The target was a type II toxin-antitoxin system Phd/YefM family antitoxin from Acidocella.

Target sequence: MRKISKSQFKPRALELFREVEATGQPLIITDNGTPTLEIRPYAPPHTSPLDALRGSVLFFAPPEDTQG

Starting minibinder sequence: SFALEIFRELARYVREEPPGPLVVTFSFDENGEETLDILLYRDENGRLMMEISRASDSEEISRFIRMVEREFEEVVN

The two are predicted to dock like this:
């Protein structure tokens, strides 16, 4: 993660964009120490049944063929 | 404003360089609950595209989106 102030960003804008693409690390631009925006490569959301089982609590799943 | 300047520079970068899609997230509150995500990419014909996703429908965000759309039109002209 890279944090940079608005004054430091302005002269290096193109360099910083290239770094985001090359490294995959998000760039956070701050205003008076407060984060105001973030630039990062697009990562499409991924949903799989295994992720659902690992991250979910199943409490009413009465599958007839597995609980016999 | 500075946020719009960054958006304009990023849109030009995505248009002119060989980039993958990039997301910029703007925060409008200190808690991170008022945010706006903008996806910038080039379609299969090489045209610059923008997709906007908002976390809320506040007047401030709606006004910012209108300014973003205006900046985007200037970049694609």
């Amino acid at each position: 993660m890279r944090k940079i102030s608005k004054s430091q960003f302005k002269p290096r804008a193109l360099e910083l964009f290239r770094e985001v693409e090359a490294t995959g690390q998000p760039l956070i631009i701050t205003d008076n120490g407060t984060p105001t925006l973030e630039i990062r490569p697009y990562a499409p959301p991924h949903t799989s049944p295994l992720d659902a089982l690992r991250g979910s609590v199943l409490f009413f799943a009465p599958p007839e063929d597995t609980q016999g | 404003s500075f946020a719009l300047e960054i958006f304009r520079e990023l849109a030009r970068y995505v248009r002119e360089e060989p980039p993958g899609p990039l997301v910029v997230t703007f925060s409008f509150d200190e808690n991170g609950e008022e945010t706006l995500d903008i996806l910038l990419y080039r379609d299969e014909n090489g045209r610059l595209m923008m997709e906007i996703s908002r976390a809320s429908d506040s007047e401030e965000i709606s006004r910012f989106i209108r300014m973003v759309e205006r900046e985007f039109e200037e970049v694609v002209n």

All structures and changes in binding described here were predicted by computation, and none was measured.

The first trial made the mutation E17->D in the starting design, which served as the initial reference. Binder E17, in the first helix, formed a salt bridge with target R18. Here the mutation kept predicted binding steady, and it was not retained. D17 had no stable contact with the target, while binder T25 gained a hydrogen bond to target R40. Aspartate was probably too short to reach the arginine, and the bridge was either dispensable or offset by the new bond.

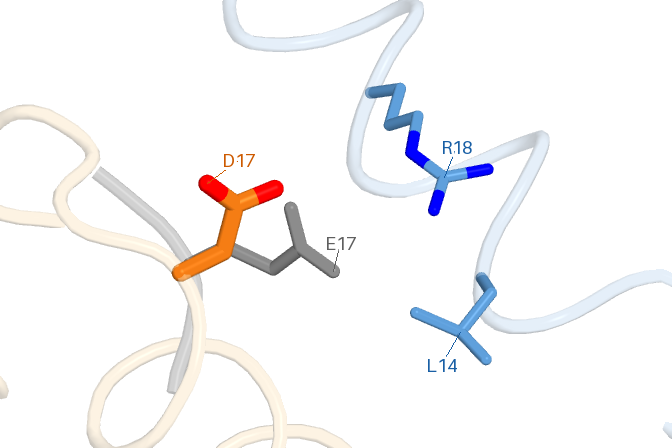
Binder E17->D near target L14 and R18, with the old side chain in gray, the new one in orange and target residues in blue. Here and below, any dashes link polar atoms that lie close in one sampled model; the text follows the consensus of the predictions, so the two can differ.

The second trial introduced L22->F in the binder's first strand, where leucine only grazed target V20, E21, R40, P41 and Y42. The substitution was neutral with respect to predicted affinity, and the reference was unchanged. F22 rested against target V20, E21 and I39. The site evidently had room for a ring, although the closer contact brought no clear benefit.

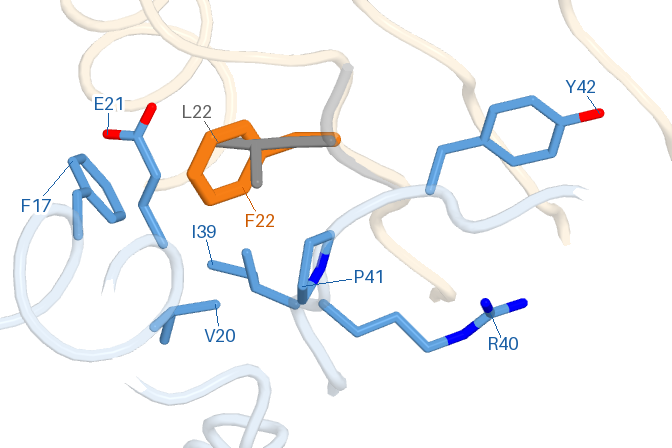
Binder L22->F beside target V20, E21, I39 and their neighbors.

In the third trial, I6->K replaced a binder helix residue that lay against target F9, I29 and L37. Should the binder carry this lysine, its affinity was expected to fall sharply, so I6 was kept. The variant could not be placed on the target with confidence, leaving its contacts unknown. A likely cause was the cost of burying a charge among three hydrophobic side chains.

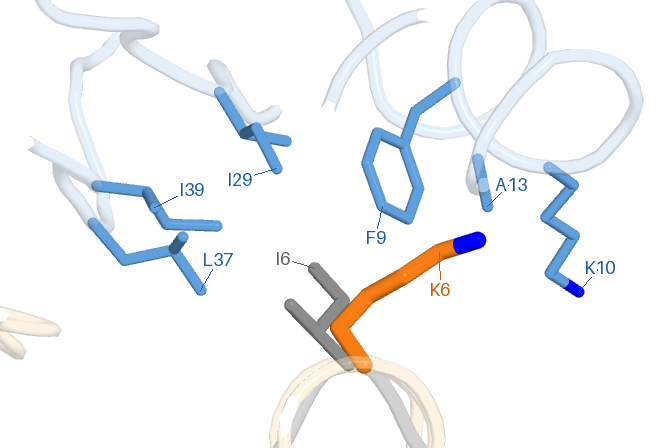
Binder I6->K, laid onto the reference pose, near target F9, I29 and L37.

The fourth trial tested L10->P one helical turn further along, where binder L10 contacted target F17 and I39. Carrying proline, the binder was predicted to bind far worse than the reference, and the mutation was discarded. No reliable bound arrangement emerged. Proline lacks the amide hydrogen needed for helical hydrogen bonding, so it may have distorted the helix as well as removing the leucine's packing.

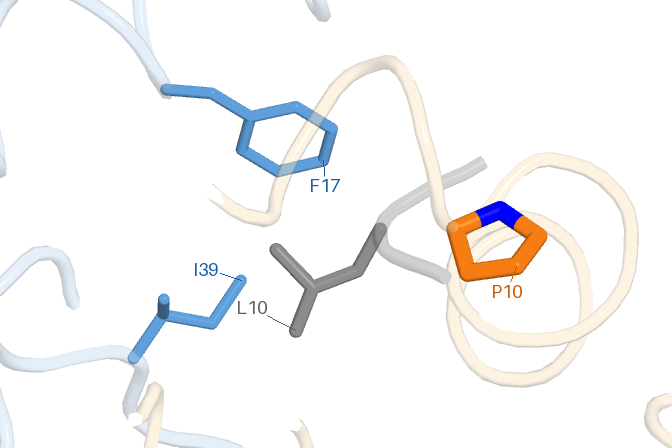
Binder L10->P, laid onto the reference pose, with target F17 and I39.

The fifth trial combined E5->L, I6->M and L10->Y in the same helix. Binder E5 formed a salt bridge with target K10, I6 touched target F9, I29 and L37, and L10 touched target F17 and I39. Here the three mutations together left modelled binding about the same, and none was carried forward. L5 packed against target K10 without the charge pair, M6 kept the isoleucine's partners, and Y10 retained only target F17. Binder E9 also gained contact with target A13, and binder L22 with target F17 and E21. Methionine plausibly preserved the hydrophobic character of position 6, but individual gains and losses could have cancelled.

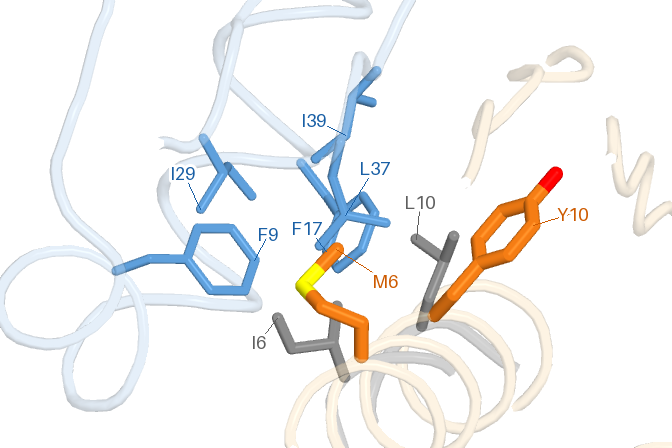
Binder I6->M and L10->Y with target F9, F17, I29, L37 and I39.

The sixth trial made Y13->V. From the binder helix, Y13 lay against target L14, F17, R18 and E21 and hydrogen-bonded to the last of these. The substitution reduced predicted affinity for the target, and tyrosine stayed. The variant's placement was too uncertain to assign contacts. Valine is short, has no hydroxyl and is a modest helix former, so it probably could not replace the tyrosine's broad coverage.

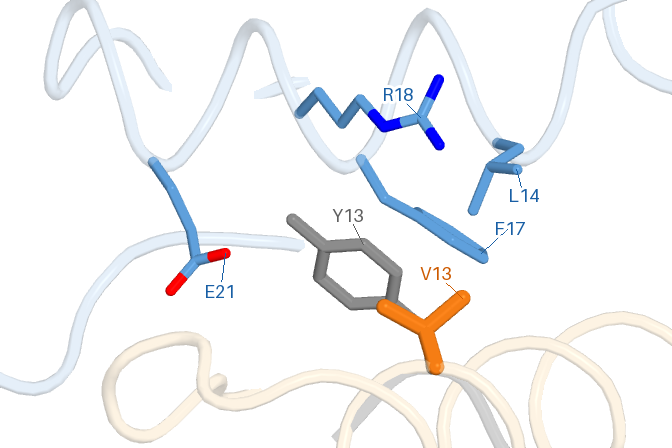
Binder Y13->V, laid onto the reference pose, with target L14, F17, R18 and E21.

The seventh trial introduced S27->F in the binder's first strand, where serine shared a backbone hydrogen bond with target T36. Should the binder carry phenylalanine there, its affinity was expected to rise, and this variant became the reference. F27 preserved the backbone bond and added packing against target P35, T36, L37 and E38. The ring likely helped by covering a stretch of target strand that serine had left exposed.

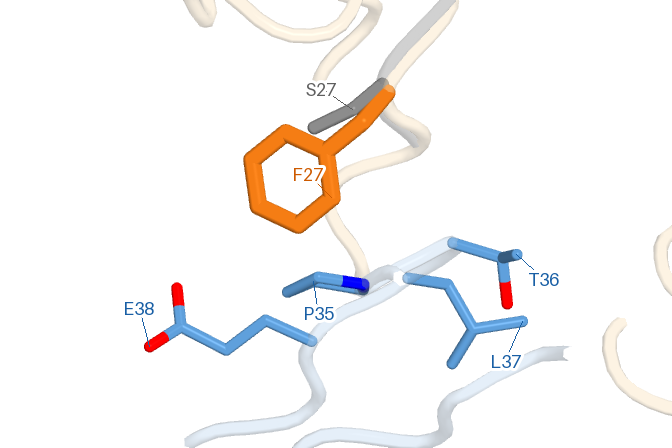
Binder S27->F with target P35, T36, L37 and E38.

The eighth trial tested P18->S in the loop after the binder's first helix, where proline had no persistent target contact. Carrying serine, the binder was predicted to bind better than the reference, and S18 was carried forward alongside F27. S18 hydrogen-bonded to target E21. That glutamate also gained packing from binder L22, while losing its contact with binder P19 and its hydrogen bond to the backbone of binder G20. The new hydroxyl, perhaps aided by a freer backbone, may have given the glutamate a better set of partners.

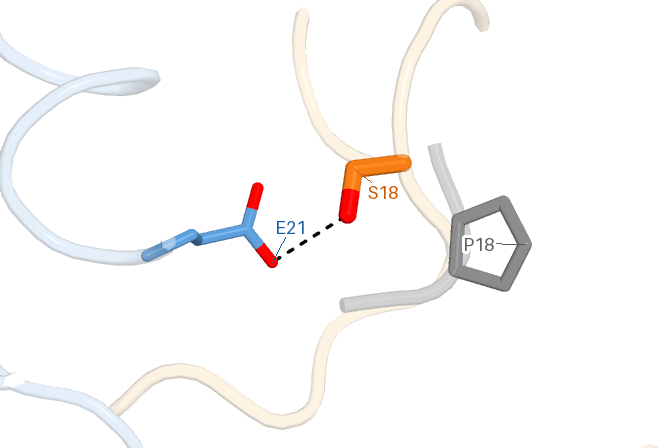
Binder P18->S with target E21.

The ninth trial made L10->F, replacing the binder leucine that touched target F17 and I39. Here the mutation lowered predicted binding and was not kept. F10 contacted target F17 but not I39. Binder I6 lost target I29, binder E9 shifted from target F17 to A13, and binder D37 gained a salt bridge with target R40. The ring may have fitted less well between helix and target. Tyrosine at this position had also lost target I39, though its accompanying mutations could have masked a cost.

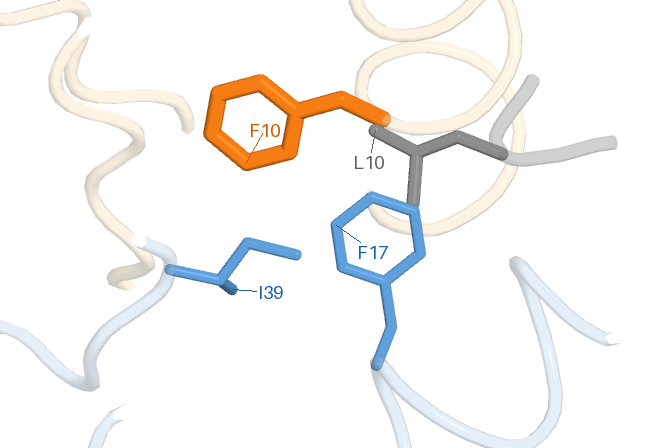
Binder L10->F with target F17 and I39.

The tenth trial combined E9->D, V24->I and S53->L. Binder E9 leaned on target F17 from the helix, V24 touched target L37 and I39 from the first strand, and S53, in the third strand, had no lasting target contact. The substitutions jointly enhanced predicted affinity, and all three entered the reference. D9 and I24 kept their predecessors' partners, while L53 reached target Y42. Fuller hydrophobic packing by I24 or the added contact from L53 could have explained the gain, but no mutation was tested alone.

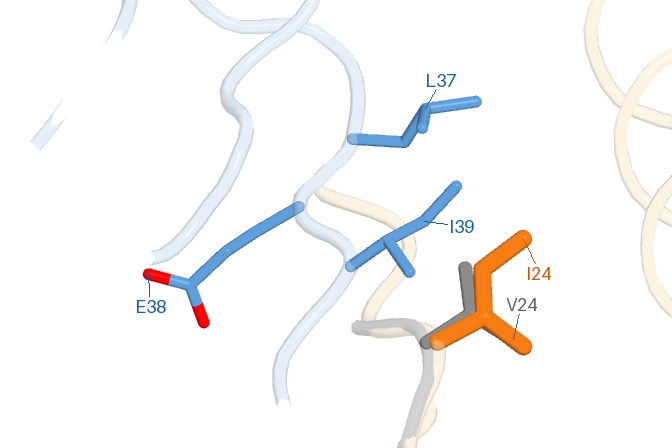
Binder V24->I with target L37, E38 and I39.

The eleventh trial introduced F26->I at a binder strand position that contacted target L37. Should the binder carry isoleucine there, its affinity was expected to hold steady, and F26 remained. I26 still touched target L37, which also gained contact with binder F2, whereas binder I6 lost target I29. A hydrophobic side chain appeared sufficient at position 26, with no need for a ring.

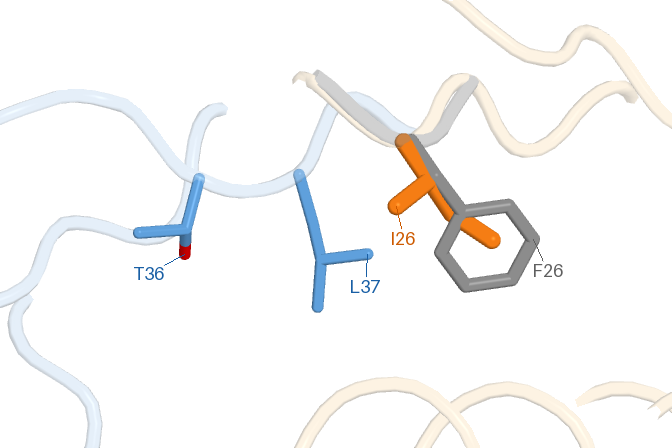
Binder F26->I with target T36 and L37.

The twelfth trial tested F27->Q, replacing the binder ring that lay along target P35, T36, L37 and E38. Carrying glutamine, the binder was predicted to bind worse than the reference, which kept F27. Q27 maintained the backbone hydrogen bond to target T36 but packed against that residue alone. Together with the earlier serine comparison, this suggested that broad nonpolar coverage added something that backbone pairing did not supply.

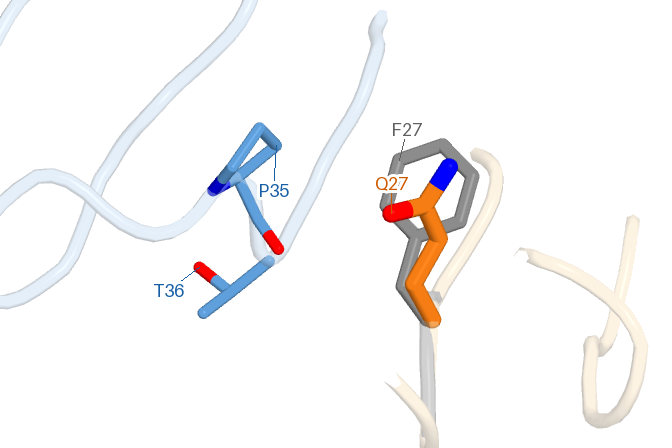
Binder F27->Q with target P35 and T36.

The thirteenth trial made E17->I. In the reference, binder E17 both lay against target R18 and formed a salt bridge with it. Here the mutation left computed binding essentially level and was not adopted. I17 contacted target L14 instead, apparently trading a charge pair for a hydrophobic contact of similar worth.

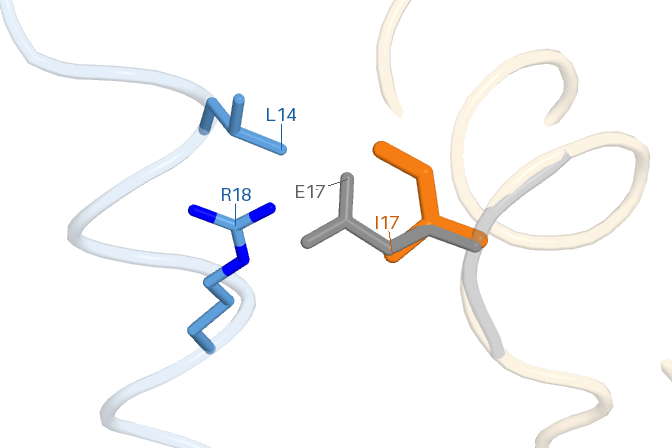
Binder E17->I with target L14 and R18.

The fourteenth trial applied E17->V to the same binder glutamate, still paired with target R18. The substitution had little effect on predicted affinity, and the reference stood. Like isoleucine, V17 touched target L14 in place of R18. Since aspartate, isoleucine and valine were all tolerated, the salt bridge probably contributed little, as is common when water competes for charged groups.

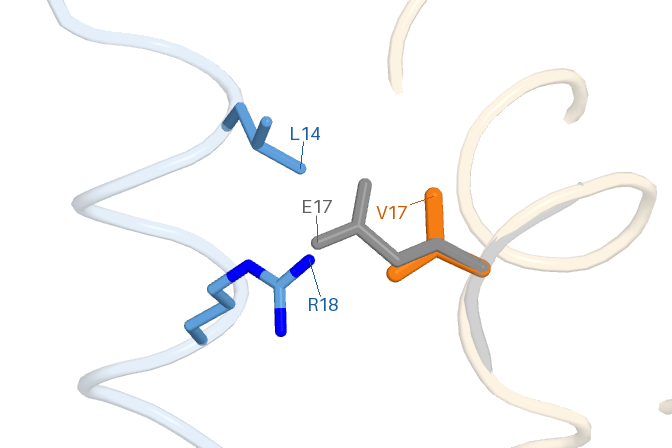
Binder E17->V with target L14 and R18.

The fifteenth trial combined D9->P, L10->I and F27->L. Binder D9 touched target F17, L10 touched target F17 and I39, and F27 covered target P35 through E38. Should the binder carry all three mutations, its affinity was expected to fall, and the set was dropped. P9 and I10 kept the same partners, while L27 retained target P35 and T36, including the backbone bond, but lost L37 and E38. Binder Y13 lost its packing with target R18 and its hydrogen bond to target E21, binder I6 lost target I29, and binder P19 regained target E21. A helix disturbed by proline and reduced coverage at position 27 were both plausible causes, but the effects could not be separated.

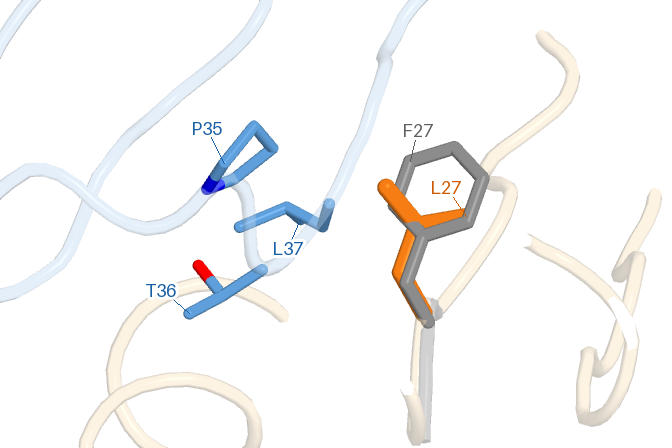
Binder F27->L with target P35, T36 and L37.

The sixteenth trial combined Y13->F, V23->E and L39->F. Binder Y13 contacted target L14, F17, R18 and E21, with a hydrogen bond to the glutamate. Binder V23, in the first strand, paired with the backbone of target R40 and touched R40 and Y42, and binder L39, in the second strand, also touched target Y42. Carrying these mutations, the binder was predicted to bind far worse than the reference, and none was retained. F13 kept the packing but lost the hydrogen bond. E23 kept the backbone bond and the contact with target Y42, exchanging packing against target R40 for a salt bridge, and F39 still met target Y42. These modest changes did not readily explain so large a loss, to which the missing hydroxyl, the new charge or the bulkier ring might each have contributed.

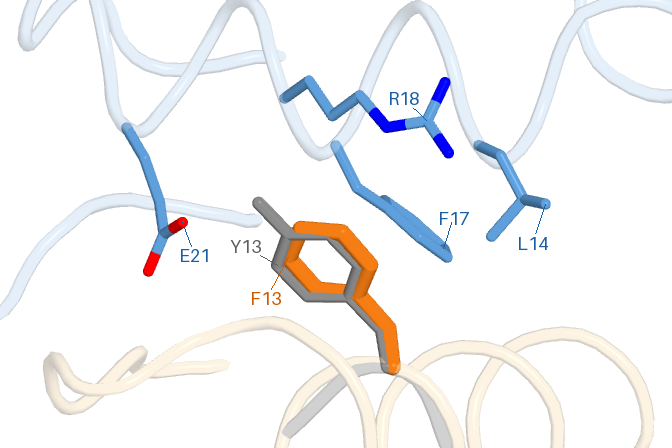
Binder Y13->F with target L14, F17, R18 and E21.

The seventeenth trial made V23->H alone, at the binder valine that hydrogen-bonded through its backbone to target R40 and lay against target R40 and Y42. Here the mutation lowered predicted binding, and valine was kept. H23 made the same contacts, so these did not account for the result. Valine's compact, branched side chain favors strand geometry and may have suited the site better than a larger, more polar ring.

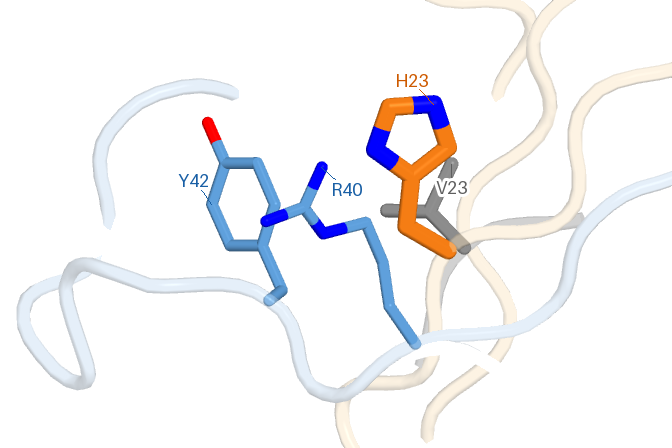
Binder V23->H with target R40 and Y42.

The best design overall was the reference established in the tenth trial, carrying E9->D, P18->S, V24->I, S27->F and S53->L. It was predicted to bind far better than the starting design, and its interface was modelled with confidence.

Final sequence: SFALEIFRDLARYVREESPGPLVITFFFDENGEETLDILLYRDENGRLMMEILRASDSEEISRFIRMVEREFEEVVN

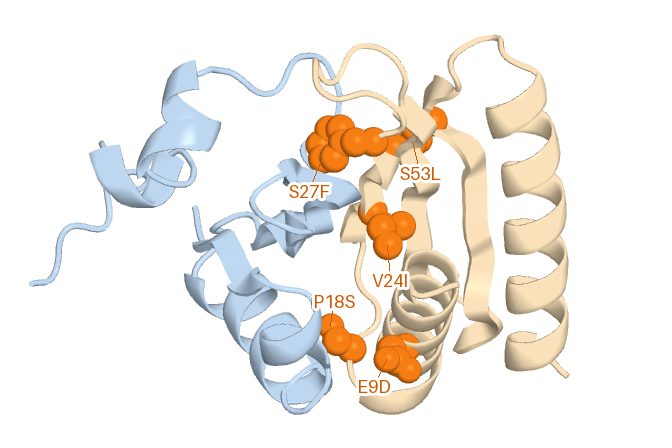
The whole final complex, with the target in pale blue, the binder in pale orange and side chains that differ from the start as orange spheres.

Taken together, the predictions favored a binder that paired a strand with the target's backbone and laid a helix over the adjoining hydrophobic surface. Binder positions 21, 23, 25 and 27 made the backbone bonds, to target Y42, R40, E38 and T36 respectively. Along that strand, the preferred side chains were a compact valine at 23 and a broad phenylalanine at 27, while either phenylalanine or isoleucine served at 26. In the helix, the predictions favored a hydrophobic residue at 6, leucine at 10 and tyrosine at 13, followed by serine at loop position 18 as a further hydrogen-bond partner for target E21. Binder D9, I24 and L53 were supported only as a group, and positions 17 and 22 tolerated the alternatives tried. The predictions argued against lysine at 6, proline or phenylalanine at 10, a small side chain such as valine at 13, histidine at 23, and polar residues such as serine or glutamine at 27.